# Editing a minibinder against a Catonella acetyltransferase

The target was a GNAT family acetyltransferase from Catonella.

Target sequence: MVNIKDVLSFNYYTYKQPFTGSDKGKRYRIARFEKEIPGEEGTESSKELVFQATLWKDYLSYENTPKEKMLIKEFEFSPEGLKEVVDWINETVVE

Starting binder, the first reference: SDYFLAYMSSKVKKFYQLLKLAIYEILKDKDQAREIVEILEKTIKENGDDLDAVKNEFKLFILDNDSLPDSKKALLFKRINQISDKVMALN

A model of the two together, with the target as the first chain:
């Protein structure tokens, strides 16, 4: 089981660096991700920050795991969102 | 020192060697760099061959270190991740 203190504090993620870890045959990656939100025709796009959490079976590293074997979910980029990431990692079964 | 290197796995040893050089490169103050390397060494002794644990516990130390400015923390986190990714690709 992953505890919130196991993934560092929210402040770590403001340095724009990912965190990777493992728990009982699951591997996970937590990263700040900047989404582009398309504008209406003729207007500029805007940007939204999220956590992008990725979960996969512990066979290979993130870089070597095919994307179709990964579960990916977005959460609010906030201390509350990080807590939700941890809950999702613990609740989700990977096959 | 001599005994420390003898007890490390191949991947943790490579991680240590590369990160030690990066710490001295990033932190121009040799005394500060030596102190940070000593903490890396302690982290390795406490976590052994678990590279994820070593990397993440060392990140926690860097994150909580009030004597390091934000710009240096950012560089260290980036180098920790780059070196970890490189070392994990070794087989």
């Amino acid at each position: 089981m992953v505890n919130i203190k196991d993934v560092l504090s929210f402040n770590y993620y403001t340095y724009k660096q990912p965190f990777t870890g493992s728990d009982k045959g699951k591997r996970y990656r937590i990263a700040r991700f900047e989404k582009e939100i398309p504008g209406e025709e003729g207007t500029e796009s805007s940007k939204e920050l999220v956590f992008q959490a990725t979960l996969w079976k512990d066979y290979l590293s993130y870089e070597n795991t095919p994307k179709e074997k990964m579960l990916i979910k977005e959460f609010e980029f906030s201390p509350e969102g990080l807590k939700e990431v941890v809950d999702w990692i613990n609740e989700t079964v990977v096959e | 020192s001599d005994y420390f290197l003898a007890y490390m796995s191949s991947k943790v040893k490579k991680f240590y060697q590369l990160l030690k050089l990066a710490i001295y490169e990033i932190l121009k103050d040799k005394d500060q760099a030596r102190e940070i390397v000593e903490i890396l060494e302690k982290t390795i002794k406490e976590n052994g061959d678990d590279l994820d644990a070593v990397k993440n516990e060392f990140k926690l130390f860097i994150l909580d270190n009030d004597s390091l400015p934000d710009s240096k923390k950012a560089l260290l986190f980036k180098r920790i991740n780059q070196i970890s990714d490189k070392v994990m690709a070794l087989n």

Nothing was measured in the lab; every structure and every effect described here was a computational prediction.

## N56L, K59F and N81V

The N56L/K59F/N81V mutant was predicted to be a far worse binder than the reference. Binder N56 and K59, on helix 4, and N81, on helix 5, had supplied hydrogen bonds to target Y12 and Q17 and the backbone of P18 and T20. Their hydrophobic replacements still touched the target but could make none of those bonds, which probably left polar groups covered and unpaired.

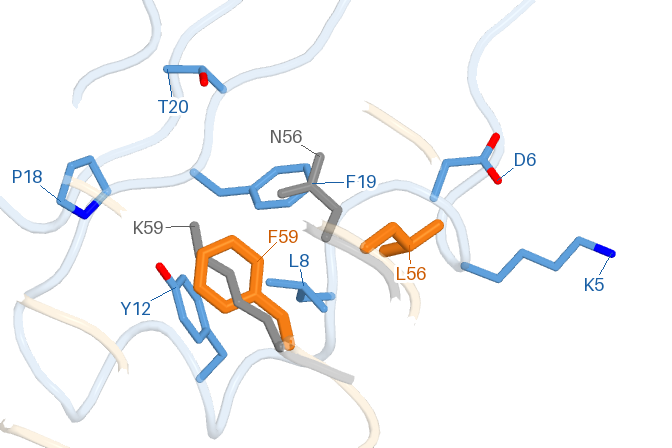
K59F and N56L near target L8, Y12, F19 and T20, with old side chains gray, new ones orange and target residues blue. These views use one predicted model apiece and draw its polar contacts as dashes; the discussion ignores those that don't recur across predictions.

## D52N, K59H and N81D

With D52N, K59H and N81D, predicted engagement of the target fell sharply. Neutralizing binder D52 on helix 4 removed its salt bridge to target R27, and H59 lay against target L8, Y12 and F19 without the lysine's hydrogen bonds. New bonds appeared, including from binder D81 to target T20, but apparently did not make up the loss.

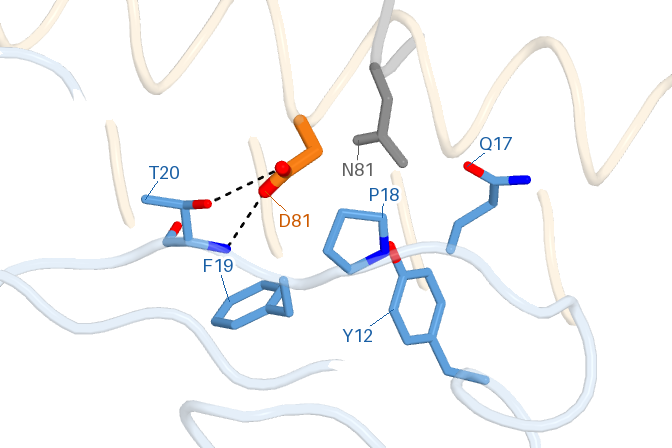
N81D with target Y12, Q17, P18, F19 and T20.

## N56W, K73P and N81H

Introducing N56W, K73P and N81H severely impaired predicted binding. The mutant could not be placed reliably, so its contacts were unknown. Tryptophan may have been too large where binder N56 met the target T20 backbone, and proline may have distorted helix 5 where K73 had rested on target Y15.

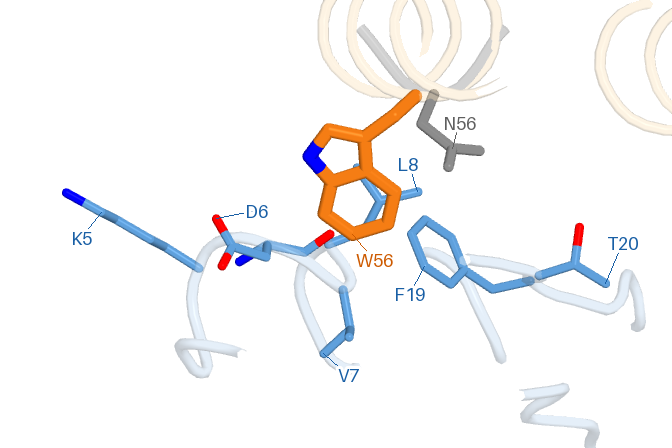
N56W laid onto the reference pose, near target D6, L8, F19 and T20.

## D52G, F77E and N81D

The D52G/F77E/N81D mutant was modelled as a much poorer binder than the reference, with no dependable placement on the target. Glycine could not pair with target R27. Binder F77 had nestled against target Y12, Y15 and Q17, and burying a carboxylate there, with another a turn away at binder position 81, would probably have been costly.

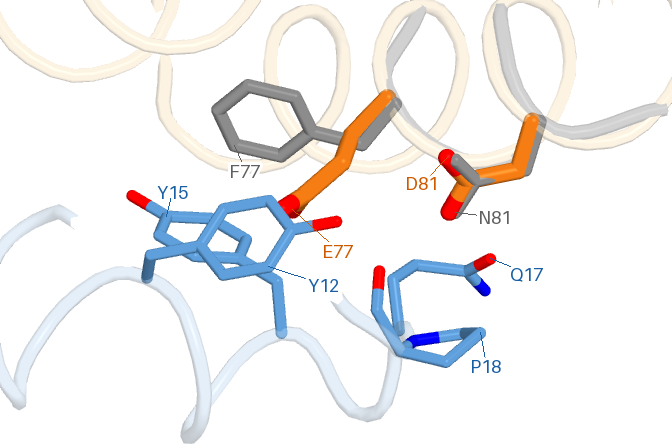
F77E and N81D superimposed on the reference pose, with target Y12, Y15, Q17 and P18.

## K59Y, A74G and F77L

Computed engagement dropped steeply with K59Y, A74G and F77L, and the binding geometry became uncertain. Binder K59 and F77 had both leaned on target Y12, so a rigid ring at one position and a smaller side chain at the other may have spoiled the fit around it. Binder A74 had only grazed target Y15.

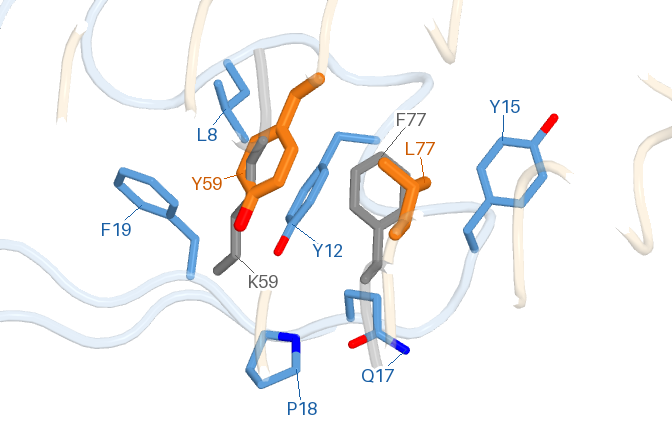
K59Y and F77L with target L8, Y12, Y15 and Q17.

## L60W, K73E and M88W

Together, L60W, K73E and M88W greatly weakened predicted binding. Binder L60 had touched target L8; W60 also reached K5 and S9 and bonded to the K5 backbone. Binder E73 added a hydrogen bond to target Y15, and W88 settled against target R27, which methionine had scarcely reached. However, binder L63 lost contact with target N11 and Y15, suggesting that the gains came at the price of a poorer seat for helix 4.

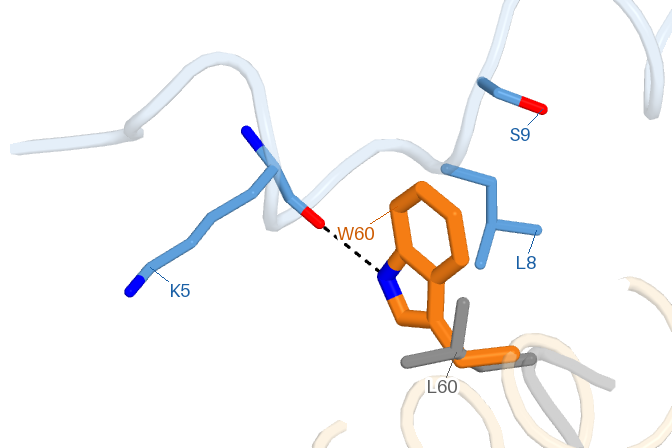
L60W beside target K5, L8 and S9.

## D52E and F77V

The D52E/F77V mutant was expected to bind far less well than the reference, and no trustworthy arrangement of the complex emerged. Glutamate kept the charge that had paired with target R27 but changed its reach. Valine was probably too short to span target Y12, Y15 and Q17, and its branching suits helices poorly. Either edit could have been responsible.

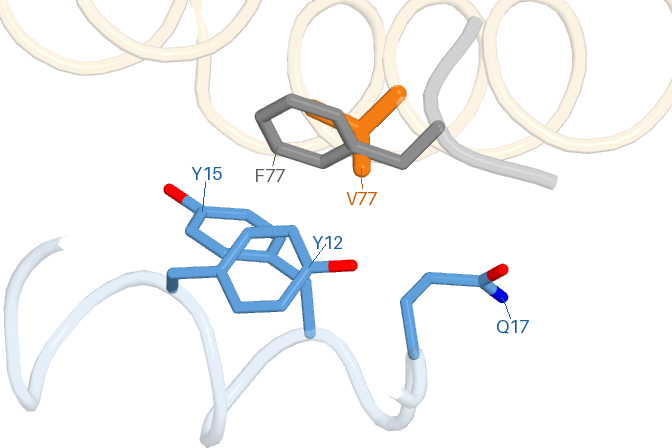
F77V with target Y12, Y15 and Q17.

## D70S and N91Q

Predicted engagement strengthened with D70S and N91Q, and this mutant became the reference. On helix 5, binder S70 stayed against target Y15 but lacked the aspartate's hydrogen bond. The binder's terminal residue, 91, made no lasting contact in either form. Removing a charge beside an aromatic ring may have lowered the cost of shedding water, though the contacts alone did not explain the gain.

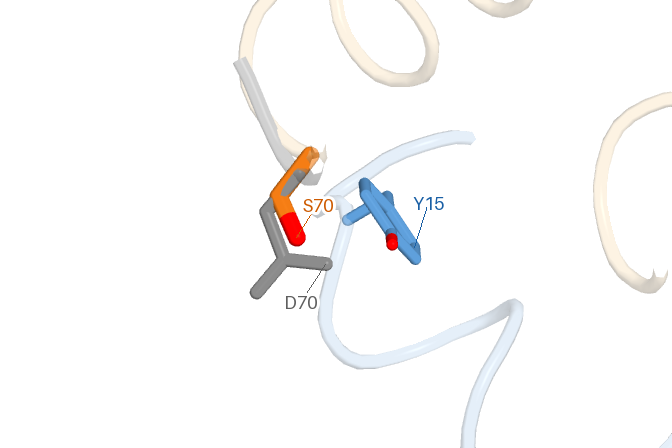
D70S beside target Y15.

## N56V and K78L

In the new reference, N56V and K78L badly impaired modelled binding and left the binder's position unresolved. Valine could not reproduce the hydrogen bond from binder N56 to the target T20 backbone, a plausible cause. Leucine also put a purely hydrophobic group where binder K78 had met the polar target Q17.

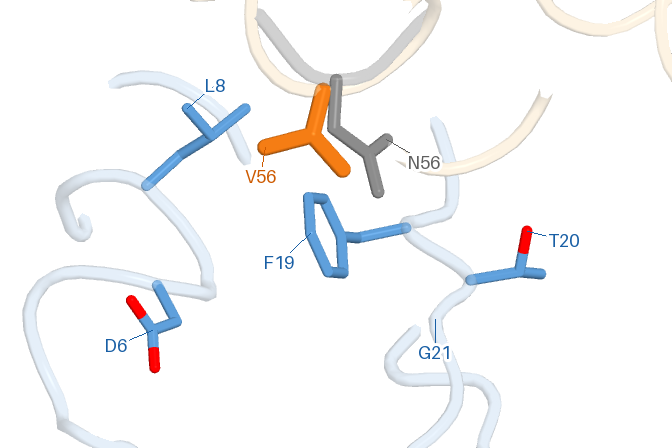
N56V laid onto the reference pose, near target L8, F19, T20 and G21.

## K78R and M88L

The K78R/M88L mutant was a worse predicted binder than the reference. Binder R78 lay against target Q17 as the lysine had, while L88 lost the methionine's glancing contact with target R27. These small differences on helix 5 offered no clear explanation.

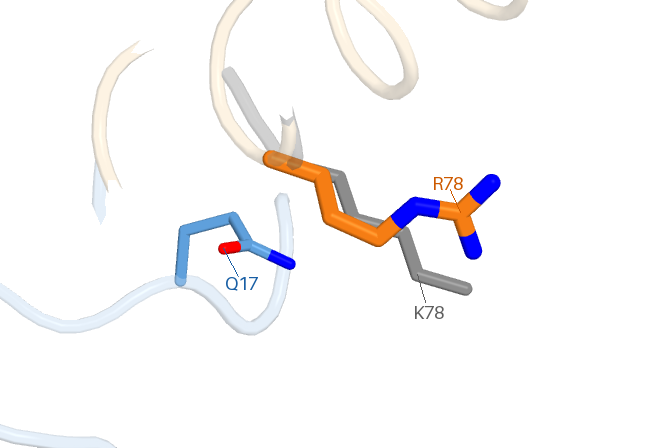
K78R beside target Q17.

## L60R, D85E and A89N

Modelled engagement increased with L60R, D85E and A89N, and all three were carried into the reference. Binder R60 kept the leucine's contact with target L8 and added a hydrogen bond to the target K5 backbone, as suits a long aliphatic stem with a polar tip. Binder N89 bonded to target S61 and N64, where alanine had made no stable contact. Binder E85, like the aspartate, remained near the negative charge of target E63. The new bonds probably helped, although no edit was tested alone.

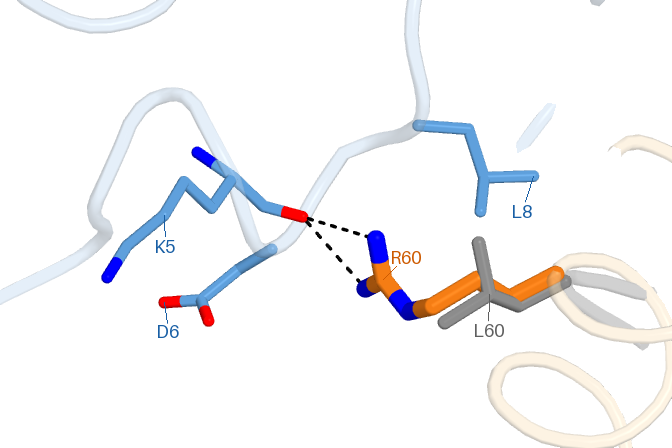
L60R with target K5, D6 and L8.

## K42E, E46K and A74G

Adding K42E, E46K and A74G had little effect on predicted binding, and the edits were not kept. Binder positions 42 and 46, on helix 3, had no persistent contact with the target before or after. Glycine gave up most of the contact that binder A74 had by then formed with target Y15, while binder S70 gained a hydrogen bond to that tyrosine, perhaps compensating.

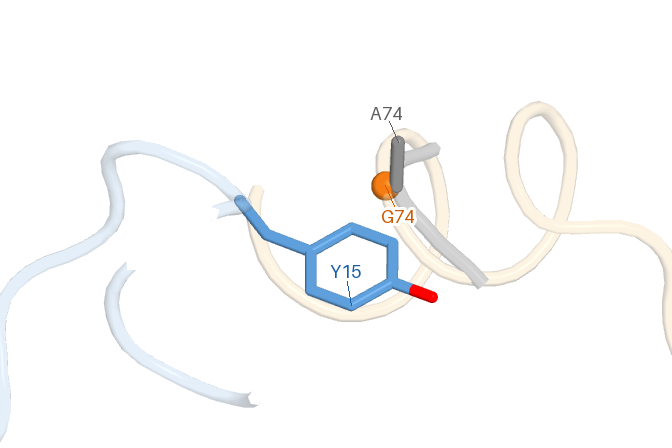
A74G beside target Y15.

## K59W, K73V and N81V

The K59W/K73V/N81V mutant was computed to be a far weaker binder than the reference and could not be positioned with confidence. Binder K59 and N81 had both hydrogen-bonded to target Y12, with N81 also engaging target Q17 and the P18 backbone. Tryptophan and valine probably dismantled that network, and binder V73 may have fallen short of target Y15.

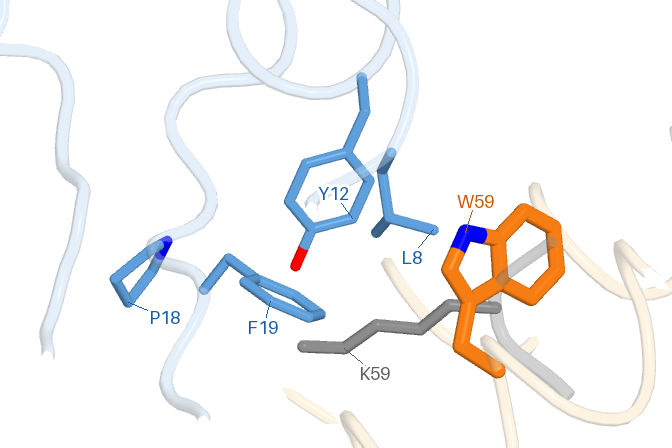
K59W with target L8, Y12, P18 and F19.

## N56S and K73R

Predicted engagement waned drastically with N56S and K73R, leaving no reliable model of the complex. Both edits were chemically mild. Serine may nevertheless have been too short to cover target F19 and reach the T20 backbone as binder N56 had, or arginine may have fitted poorly against target Y15.

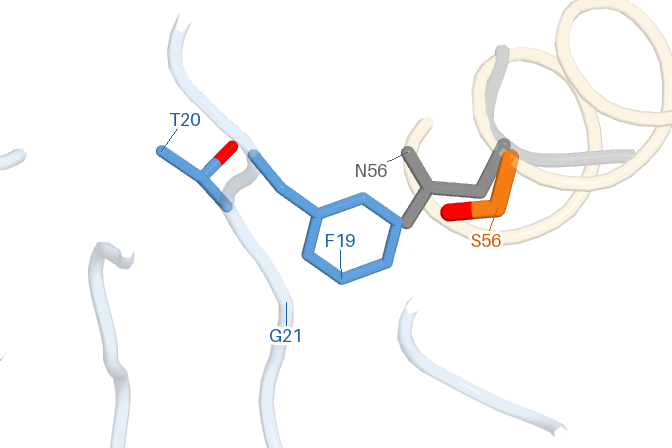
N56S superimposed on the reference pose, with target F19, T20 and G21.

## A33G and L63H

When introduced into the reference, A33G and L63H impaired predicted binding. Binder L63, on helix 4, had rested against target N11 and Y12. Histidine kept the Y12 contact and bonded to target S9 but no longer packed against N11, possibly a poor exchange. Binder position 33 had no steady part in the interface, though glycine could have loosened helix 3.

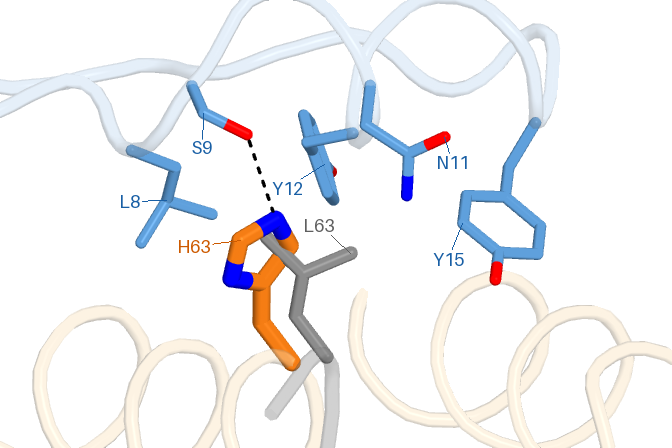
L63H with target S9, N11 and Y12.

## G48P and L63H

The G48P/L63H mutant was predicted to bind less well than the reference. This time binder H63 exchanged the leucine's packing against target N11 for a hydrogen bond to it, while still touching target Y12. Binder loop position 48 held no regular contact in either form. A similar loss with a different companion edit pointed to the histidine as the likely cause.

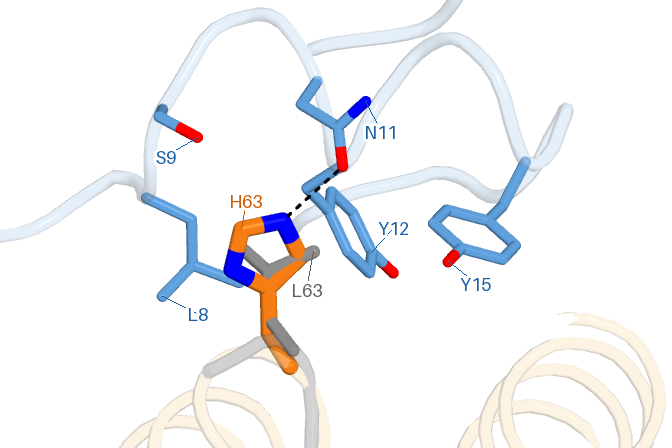
L63H among target L8, S9, N11, Y12 and Y15.

## F61Q and K78A

Computed engagement remained about the same with F61Q and K78A, so the reference was retained. Neither residue at binder position 61 made sustained contact with the target. Alanine at binder position 78 only brushed target Q17, suggesting that the lysine's packing there was dispensable in this setting.

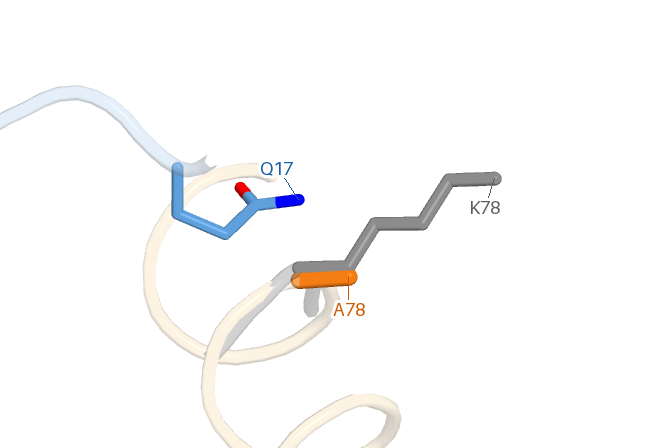
K78A beside target Q17.

## L63H and K78A

Combining L63H with K78A greatly impaired predicted binding. Binder H63 bonded to target S9 and N11 and stayed against Y12, but again lacked the leucine's packing on N11, while binder A78 hardly reached target Q17. The loss exceeded those of the other L63H mutants, so binder K78 may have mattered more once the fit at position 63 was disturbed.

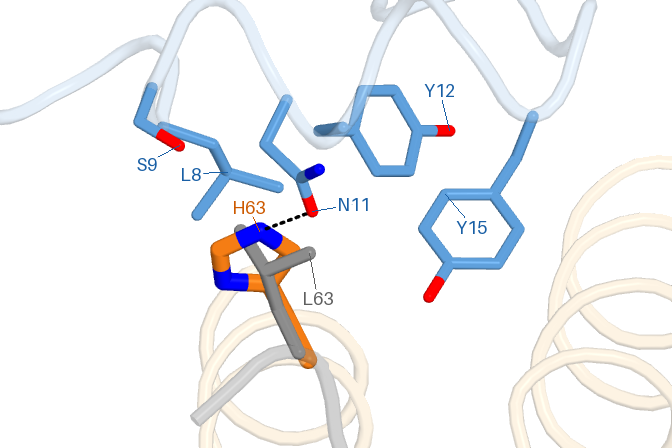
L63H near target S9, N11, Y12 and Y15.

## K59R, R60K and A74L

The K59R/R60K/A74L mutant was modelled as a far worse binder than the reference. Binder R59 preserved the hydrogen bond to target Y12 and L74 still met target Y15, but K60 lost the bond to the target K5 backbone. Further along helix 4, binder D52 lost its salt bridge to target R27, and binder K55 its bonds to target T20. Bulkier side chains at 59 and 74 may have nudged the helix out of position.

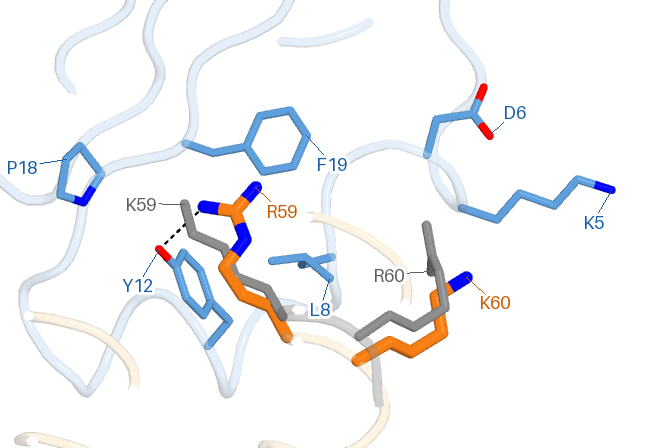
K59R and R60K with target K5, L8, Y12 and F19.

## The final design and the target's preferences

The best design carried D70S and N91Q together with L60R, D85E and A89N. It was predicted to bind far better than the starting binder, with a confidently modelled interface.

Final sequence: SDYFLAYMSSKVKKFYQLLKLAIYEILKDKDQAREIVEILEKTIKENGDDLDAVKNEFKRFILDNDSLPSSKKALLFKRINQISEKVMNLQ

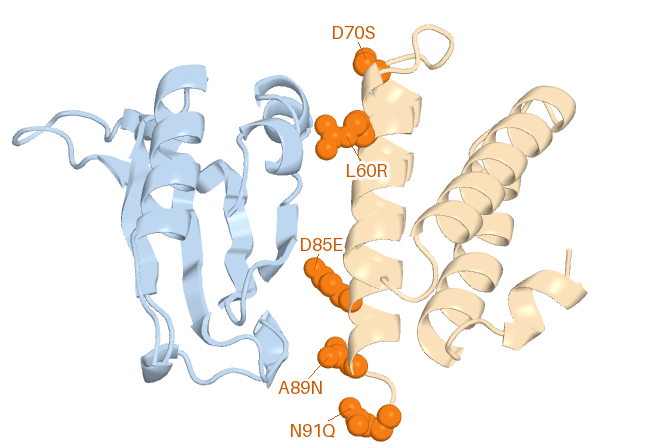
The whole final complex, with the target pale blue, the binder pale orange and side chains that differ from the start as orange spheres.

The predictions favored a binder whose helices 4 and 5 combined well-placed polar groups with packing around target Y12 and Y15. On helix 4, that meant D52 opposite target R27, K55 and N56 bonding to target T20, K59 bonding to target Y12, and leucine at 63. On helix 5, it meant aromatic F77 against the target tyrosines and the N81 amide bonding to target Y12, Q17 and P18. Gains came with edits around this core: a small neutral residue at binder position 70, arginine at 60 reaching the target K5 backbone, and asparagine at 89 reaching target S61 and N64.

Because edits always came in groups, these individual preferences remained inferences. Still, every mutant that altered binder D52, N56, K59, K73, F77 or N81 fared far worse, even when the substitution was conservative. The predictions argued against histidine at binder position 63, against trading the central hydrogen bonds for hydrophobic bulk, and against adding contacts at the expense of those already holding the two helices on the target.